The chemical problem at this site on V-set and immunoglobulin domain-containing protein 4 (VSIG4) was to cover nonpolar proline and valine side chains without stranding the carboxylates and polar groups among them. Most of the site lay in loops, with a few strand residues alongside. The binder was a nanobody of 115 residues, numbered sequentially rather than by an antibody scheme.

Target sequence: GSTGSRPILEVPESVTGPWRGDVNLPCTYDPLQGYTQVLVRWLVQRGSDPVTIFLRDSSGDHIQQAQYQGRLHVSHRVPGDVSLQLSTLEMDDRSHYTCEVTWQTPDGNQVVRDRITELRVQK

Starting binder sequence: QVQLVESGGGLVQAGGSLRLSCAASGFTSSRAKLYWYRQAPGKEREWVAAIFRSGNHTEYADSVKGRFTISRDNAKNTVYLQMNSLKPEDTAVYYCYVIGPNLYWGQGTQVTVSA

Folding the sequences together gives this model.
């Protein structure tokens, strides 16, 4: 792994889930001492623009799009795991998904990482 | 196919020790983040310990720090949870878990700690 670019956010290039089934979009990192997770976003690509579907901030978890209500869960209280579980897959769920994490560093600055996974849905 | 098989559970007196094993197949455990969870009767499954791929970094829930140690044997593709100074509140079914596109849980192994 990289020694100069930590924290390193890891996602697969693509995942395939079954139509009407459930899938996990992994998004993980190795925790670093002094780096505190302060924000998590998941975004979905809609045409030319990404759209936030999930936000975790100091006030809690927020599902930002109605079509994901009741179908979307992001891992909570588990070090280094912010994976998105998506249930009851629809063909319109096919897209590129961005996992974005923000940490506060020991010196009071912020570090932001994002990575993209293609979600495929198989009939 | 990813499979996880836990073993090593049993009945032990408070203050005793057990070592749990999580045998992995269908993937290389040294390239995975592996988590131990436990579930006591009537409670939700809770995270206990984690081992990460970079440099054998480990993390523990506050309730087990100093008593439990997670480790990995790459030759056997197996992750261990050494549980020392066991308490009755450690009684639970213990599961190992690997993060992937499909959620990969083991079947669980029962640990019972008598007073």
């Amino acid at each position: 792994g990289s020694t100069g670019s930590r924290p390193i956010l890891e996602v697969p290039e693509s995942v395939t889930g079954p139509w009407r089934g459930d899938v996990n979009l992994p998004c993980t990192y190795d925790p670093l001492q002094g780096y505190t997770q302060v924000l998590v976003r998941w975004l979905v690509q809609r045409g030319s623009d990404p759209v936030t579907i999930f936000l975790r901030d100091s006030s809690g978890d927020h599902i930002q799009q109605a079509q994901y209500q009741g179908r979307l869960h992001v891992s909570h209280r588990v070090p280094g795991d912010v994976s998105l579980q998506l249930s009851t897959l629809e063909m319109d769920d096919r897209s590129h998904y961005t996992c974005e994490v923000t940490w506060q560093t020991p010196d009071g600055n912020q570090v932001v990482r994002d990575r993209i996974t293609e979600l495929r849905v198989q009939k | 196919q990813v499979q996880l098989v836990e073993s090593g559970g049993g009945l032990v007196q408070a203050g005793g020790s057990l070592r749990l094993s999580c045998a992995a197949s269908g993937f290389t455990s040294s390239r995975a983040k592996l988590y131990w969870y436990r579930q006591a009767p009537g409670k939700e499954r809770e995270w206990v310990a984690a081992i990460f791929r970079s440099g054998n970094h480990t993390e523990y829930a506050d309730s087990v720090k100093g008593r439990f140690t997670i480790s990995r044997d790459n030759a056997k593709n197996t992750v261990y949870l050494q549980m020392n100074s066991l308490k009755p509140e450690d009684t639970a079914v213990y599961y190992c878990y690997v993060i992937g596109p499909n959620l990969y849980w083991g079947q669980g192994t029962q640990v019972t700690v008598s007073a």

All structures and binding changes described here were computational predictions, not experimental observations. Each candidate was built from and compared with the current lead, initially the starting binder.

Y35I altered a CDR1 tyrosine that lay against target V78 and hydrogen-bonded to the backbone of target P79. With this mutation, affinity was predicted to fall, and the starting binder remained the lead. I35 still reached V78 but could not form the hydrogen bond, suggesting that nonpolar contact alone was insufficient here.

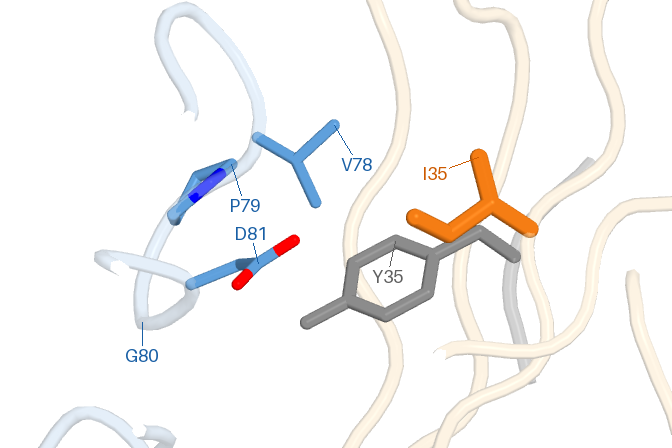
Y35I beside target V78, P79, G80 and D81, with the old side chain gray, the new one orange and target residues blue. The close-ups each come from a single predicted structure, whose polar contacts are dashed; the text follows the consensus of the predictions, so the two can differ.

P101I replaced a CDR3 proline that contacted target V15 and formed a backbone hydrogen bond with target N24. The modelled hold on the target loosened, and the mutation was dropped. I101 only grazed target P12 and P26, and both it and binder G100 lost their bonds to N24. The loop had probably shifted without gaining compensating contacts.

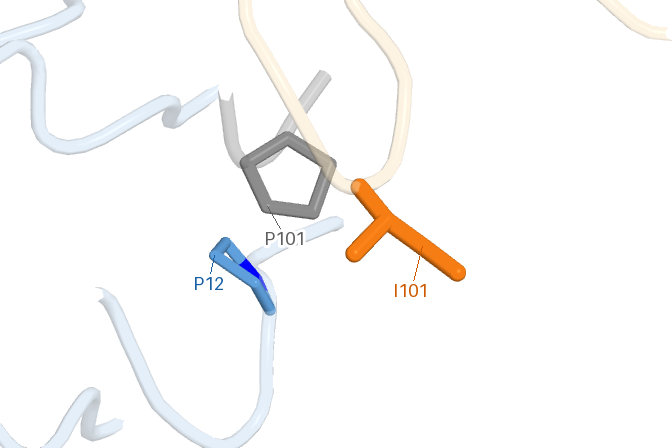
P101I near target P12, with the old binder superimposed on the new pose.

Y35N/I99Y changed the tyrosine at target V78 and P79 together with a CDR3 isoleucine resting on target P26, T28 and D81. The predicted outcome was a large loss of binding, and the pair was discarded. The binder could not be placed reliably, so the effects of shortening one side chain and enlarging the other remained unresolved.

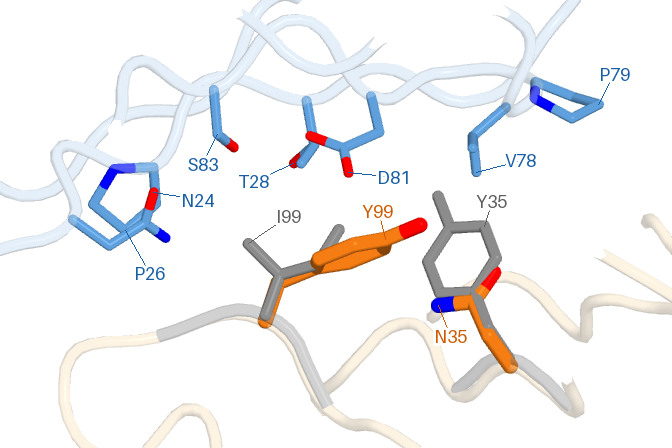
Y35N/I99Y overlaid on the earlier pose, near target P26, T28, V78, P79 and D81.

Binding was evaluated for F52E, at a CDR2 phenylalanine covering target D30, P31 and P79. The mutation severely hurt predicted binding and was not kept. No dependable pose emerged, but a carboxylate would plausibly suit neither the two prolines nor the like charge of D30.

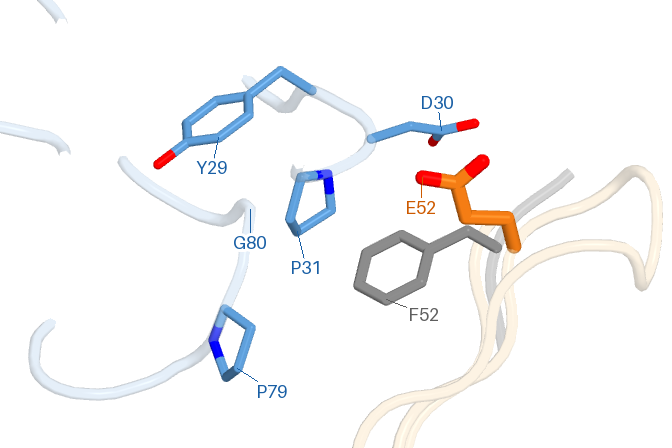
F52E overlaid on the earlier pose, beside target D30, P31 and P79.

K33Y/R53H replaced two basic residues. In CDR1, K33 formed salt bridges with target E10 and D30, hydrogen-bonded to target T28 and contacted target Y29; in CDR2, R53 also paired with E10. Computed affinity fell sharply, leaving the lead unchanged. The binding geometry was uncertain, although removing both positive charges beside two carboxylates was a possible cause.

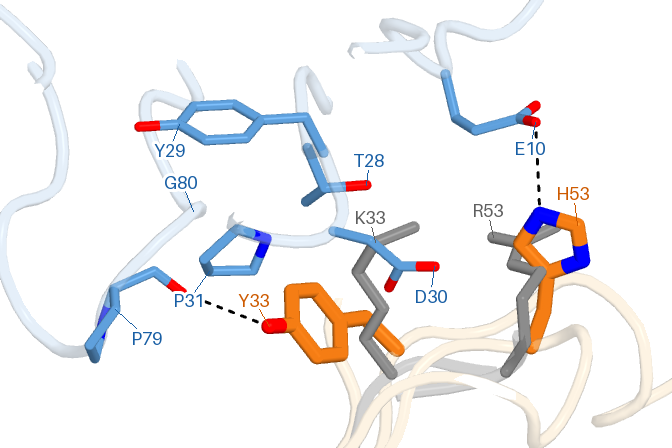
K33Y/R53H beside target E10, T28, Y29 and D30.

K33M/S54Y changed the same lysine along with a CDR2 serine that scarcely reached target D30. The predicted hold tightened greatly, and this candidate became the current lead. M33 lay against target T28 and Y29, while Y54 rested on D30 and hydrogen-bonded to it through the backbone. Binder R53 switched its salt bridge from target E10 to D30 and gained a hydrogen bond to T28. Arginine may thus have taken over the lysine's polar role while methionine supplied packing, but neither mutation was tested alone.

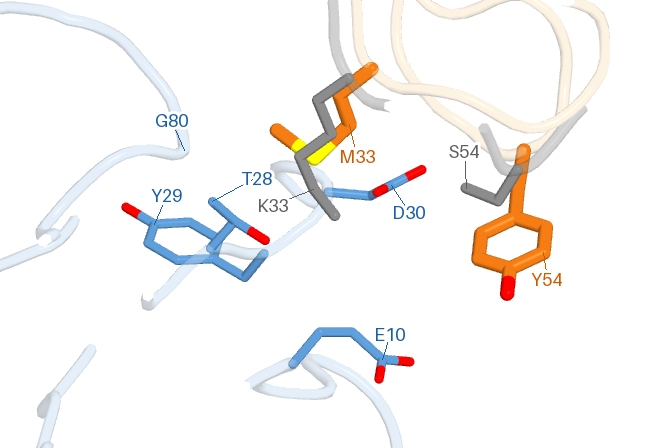
K33M/S54Y beside target E10, T28, Y29, D30 and G80.

R53I/I99T/P101S removed that arginine, the isoleucine on target P26, T28 and D81, and the proline at target V15 and N24. The modelled result was a large loss of binding, and none of the mutations was retained. Without a reliable pose, losing the arginine's salt bridge was only one of several possible explanations.

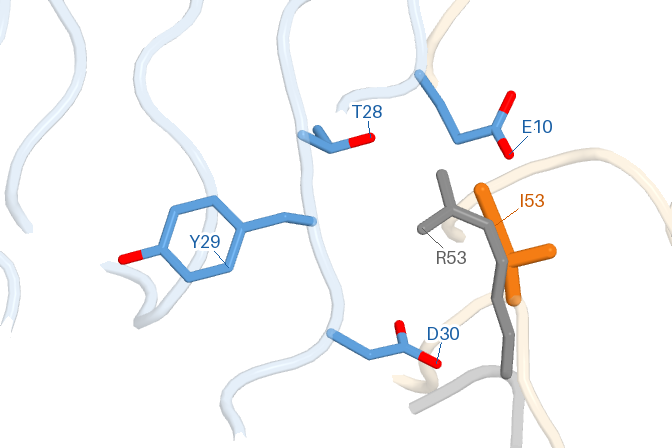
R53I beside target E10, T28, Y29 and D30.

G100T added a side chain to a CDR3 glycine whose backbone hydrogen-bonded to target N24. It helped predicted binding and was carried into the lead. The hydrogen bond persisted, and binder P101 gained contact with target P26, although binder H57 drew away from target P31. Threonine itself made no new contact and may instead have restrained the loop in a useful shape.

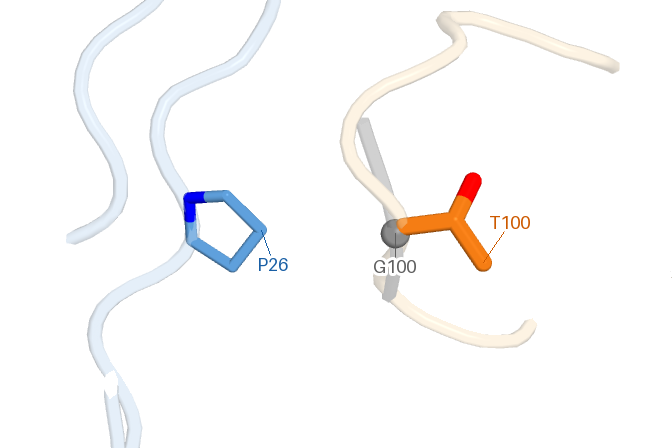
G100T near target P26.

T100L/P101T altered both CDR3 residues bonded to target N24, including the proline now touching target V15 and P26. Affinity was expected to fall, and the lead was kept. Both new residues only skimmed the target and lost their backbone bonds to N24. A new hydrogen bond from binder N102 to N24 apparently did not compensate.

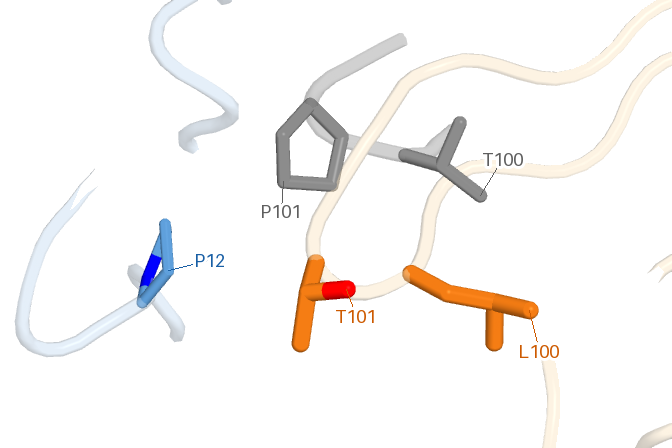
T100L/P101T near target P12, with the old binder superimposed on the new pose.

Y54S/T100L/L103D changed the tyrosine on target D30, the threonine bonded to target N24, and a CDR3 leucine lying across target D22, V23, N24 and Q85. The computed hold loosened greatly, and the candidate was set aside. S54 and L100 made no lasting contact, while D103 offered only a hydrogen bond to N24. Reduced packing at both CDR2 and CDR3 probably contributed.

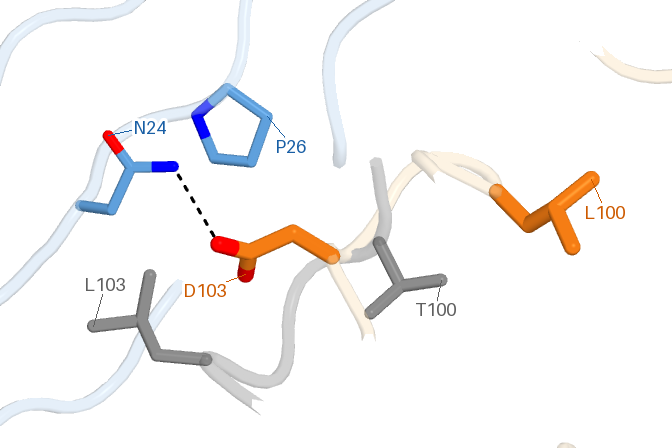
T100L and L103D near target N24 and P26, with the old binder superimposed on the new pose.

Y54S/H57S/P101T replaced the tyrosine on target D30, a CDR2 histidine at the edge of target P31, and the proline at target V15, N24 and P26. No real change in binding was predicted, so the lead stood. S54 hydrogen-bonded to D30, S57 lacked a stable contact, and T101 reproduced the proline's interactions. This tolerance pointed toward T100L and L103D as the likelier liabilities in the preceding candidates, without isolating them.

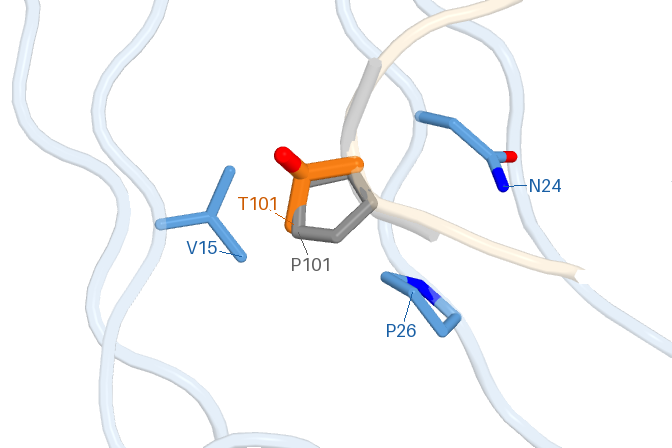
P101T beside target V15, N24 and P26.

Binding was evaluated for S29V/P101D/N102D, which changed the same proline and two residues lacking steady target contacts, S29 in CDR1 and N102 in CDR3. The combination improved predicted binding and became the current lead. V29 remained off the interface and D101 only brushed the target. D102 hydrogen-bonded to target N24, while binder T100 lost its bond there. Binder Y97 gained a hydrogen bond to target D81, and binder L103 reached target P26. CDR3 appeared to have settled differently, though no single mutation could be credited.

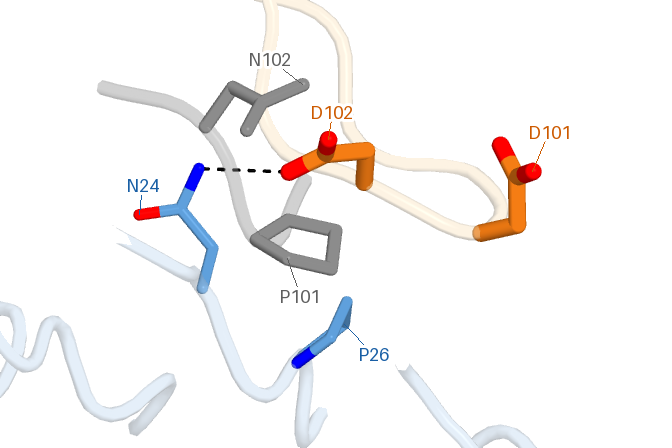
P101D and N102D near target N24 and P26, with the old binder superimposed on the new pose.

F52L/Y97E replaced the ring over target D30, P31 and P79 and the CDR3 tyrosine bonded to target D81. Predicted affinity dropped steeply, and the pair was rejected. No trustworthy pose was obtained; reduced coverage of the prolines and repulsion between binder E97 and D81 were both plausible causes.

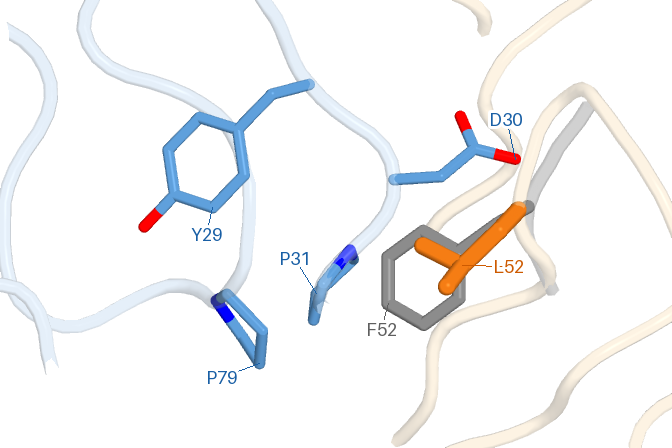
F52L overlaid on the earlier pose, beside target Y29, D30, P31 and P79.

Y35H put a smaller ring in place of the tyrosine at target V78 and P79. The modelled hold weakened greatly, and tyrosine was retained. Like isoleucine, histidine contacted V78 but missed the P79 backbone, suggesting that the reach of the tyrosine hydroxyl mattered.

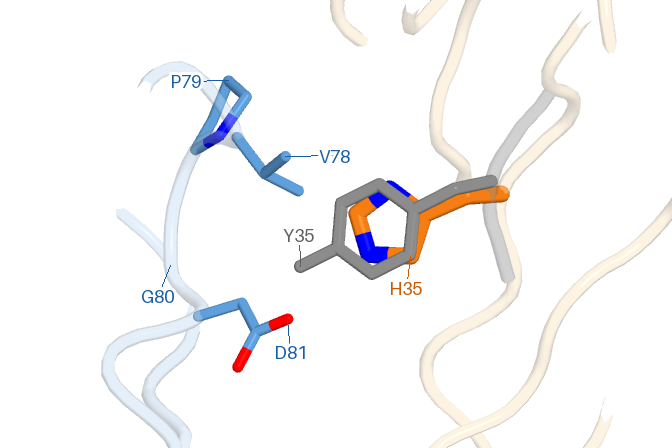
Y35H beside target V78, P79, G80 and D81.

Y54R/L103D changed a tyrosine that now hydrogen-bonded to target E10 as well as D30, and a leucine spanning target N24, P26, S83 and Q85. The predicted outcome was a large loss of binding, and the lead was unchanged. R54 kept only the backbone bond to D30, forming no salt bridge, and D103 touched only N24. Binder Y97 and D102 also lost their hydrogen bonds. As before, aspartate seemed a poor substitute for the leucine's broad packing, although it was again not isolated.

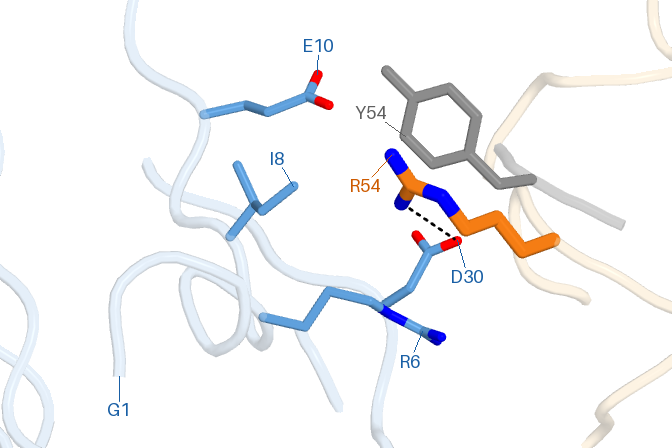
Y54R near target R6, I8, E10 and D30.

M33F replaced the methionine lying against target T28 and G80. It greatly hurt computed binding and was not adopted. F33 contacted target T28, Y29 and D30, but binder R53 lost its salt bridge to D30. The rigid ring may have intruded where a flexible chain left room for the arginine.

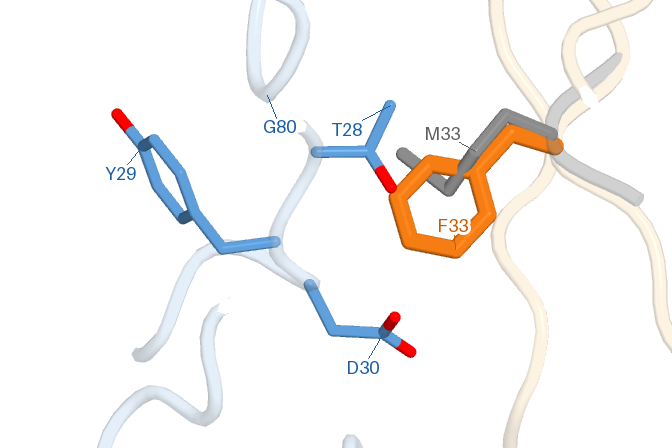
M33F beside target T28, Y29, D30 and G80.

Y97W enlarged the residue hydrogen-bonded to target D81. Affinity was predicted to fall markedly, so tyrosine stayed. W97 made no persistent contact, and binder L103 separated from target P26, S83 and Q85. The indole probably disturbed CDR3 packing in addition to losing the hydroxyl's bond.

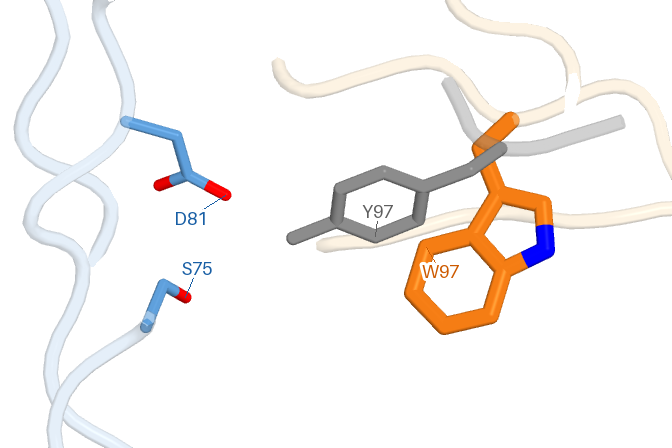
Y97W near target S75 and D81.

Y35D/H57Y changed the tyrosine at target V78 and P79 and the histidine resting on target P31. The expected hold loosened greatly, and the pair was not kept. No reliable pose was found. The result agreed with the other replacements of Y35, but the contribution of H57Y was unknown.

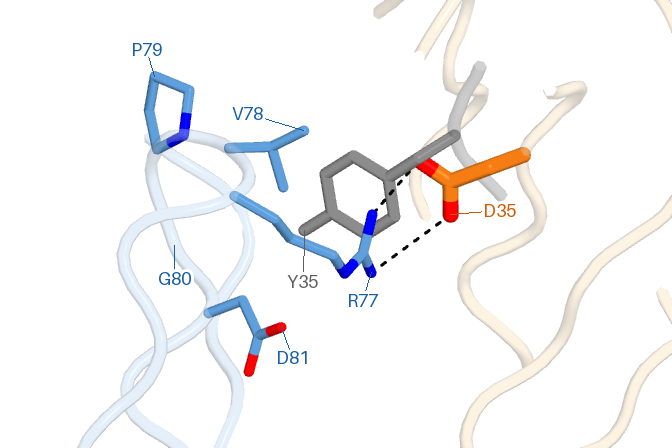
Y35D beside target R77, V78, P79, G80 and D81.

The best design overall carried S29V/K33M/S54Y/G100T/P101D/N102D. It had a confidently modelled interface and was predicted to bind far better than the starting binder.

Final binder sequence: QVQLVESGGGLVQAGGSLRLSCAASGFTVSRAMLYWYRQAPGKEREWVAAIFRYGNHTEYADSVKGRFTISRDNAKNTVYLQMNSLKPEDTAVYYCYVITDDLYWGQGTQVTVSA

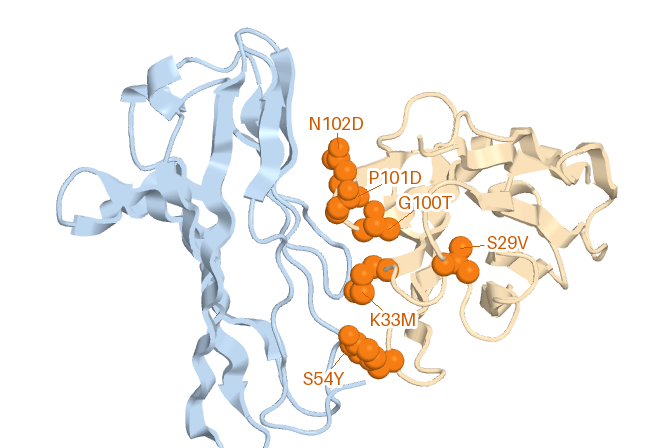
The final complex, with the target pale blue, the binder pale orange and the side chains that differ from the start shown as orange spheres.

Taken together, the predictions favored aromatic coverage of target P31, V78 and P79 by binder Y35 and F52, supported by framework Y37 and W47. Tyrosine appeared best at binder positions 35 and 97, where it reached the target P79 backbone and D81, respectively. Near target E10, T28 and D30, the preferred arrangement combined flexible, nonpolar M33 with basic R53 and a hydrogen-bonding residue at binder position 54, where tyrosine served and serine was tolerated in one combination. In CDR3, the favored designs kept aliphatic I99 and L103 against the target, threonine at position 100 and a hydrogen bond to target N24, while position 101 accepted polar residues in some combinations. The predictions argued against replacing Y35 or placing phenylalanine at binder position 33, glutamate at 52, isoleucine at 101 or tryptophan at 97. Less certainly, since these changes occurred only in combinations, they also disfavored leucine at 100, aspartate at 103 and removal of R53.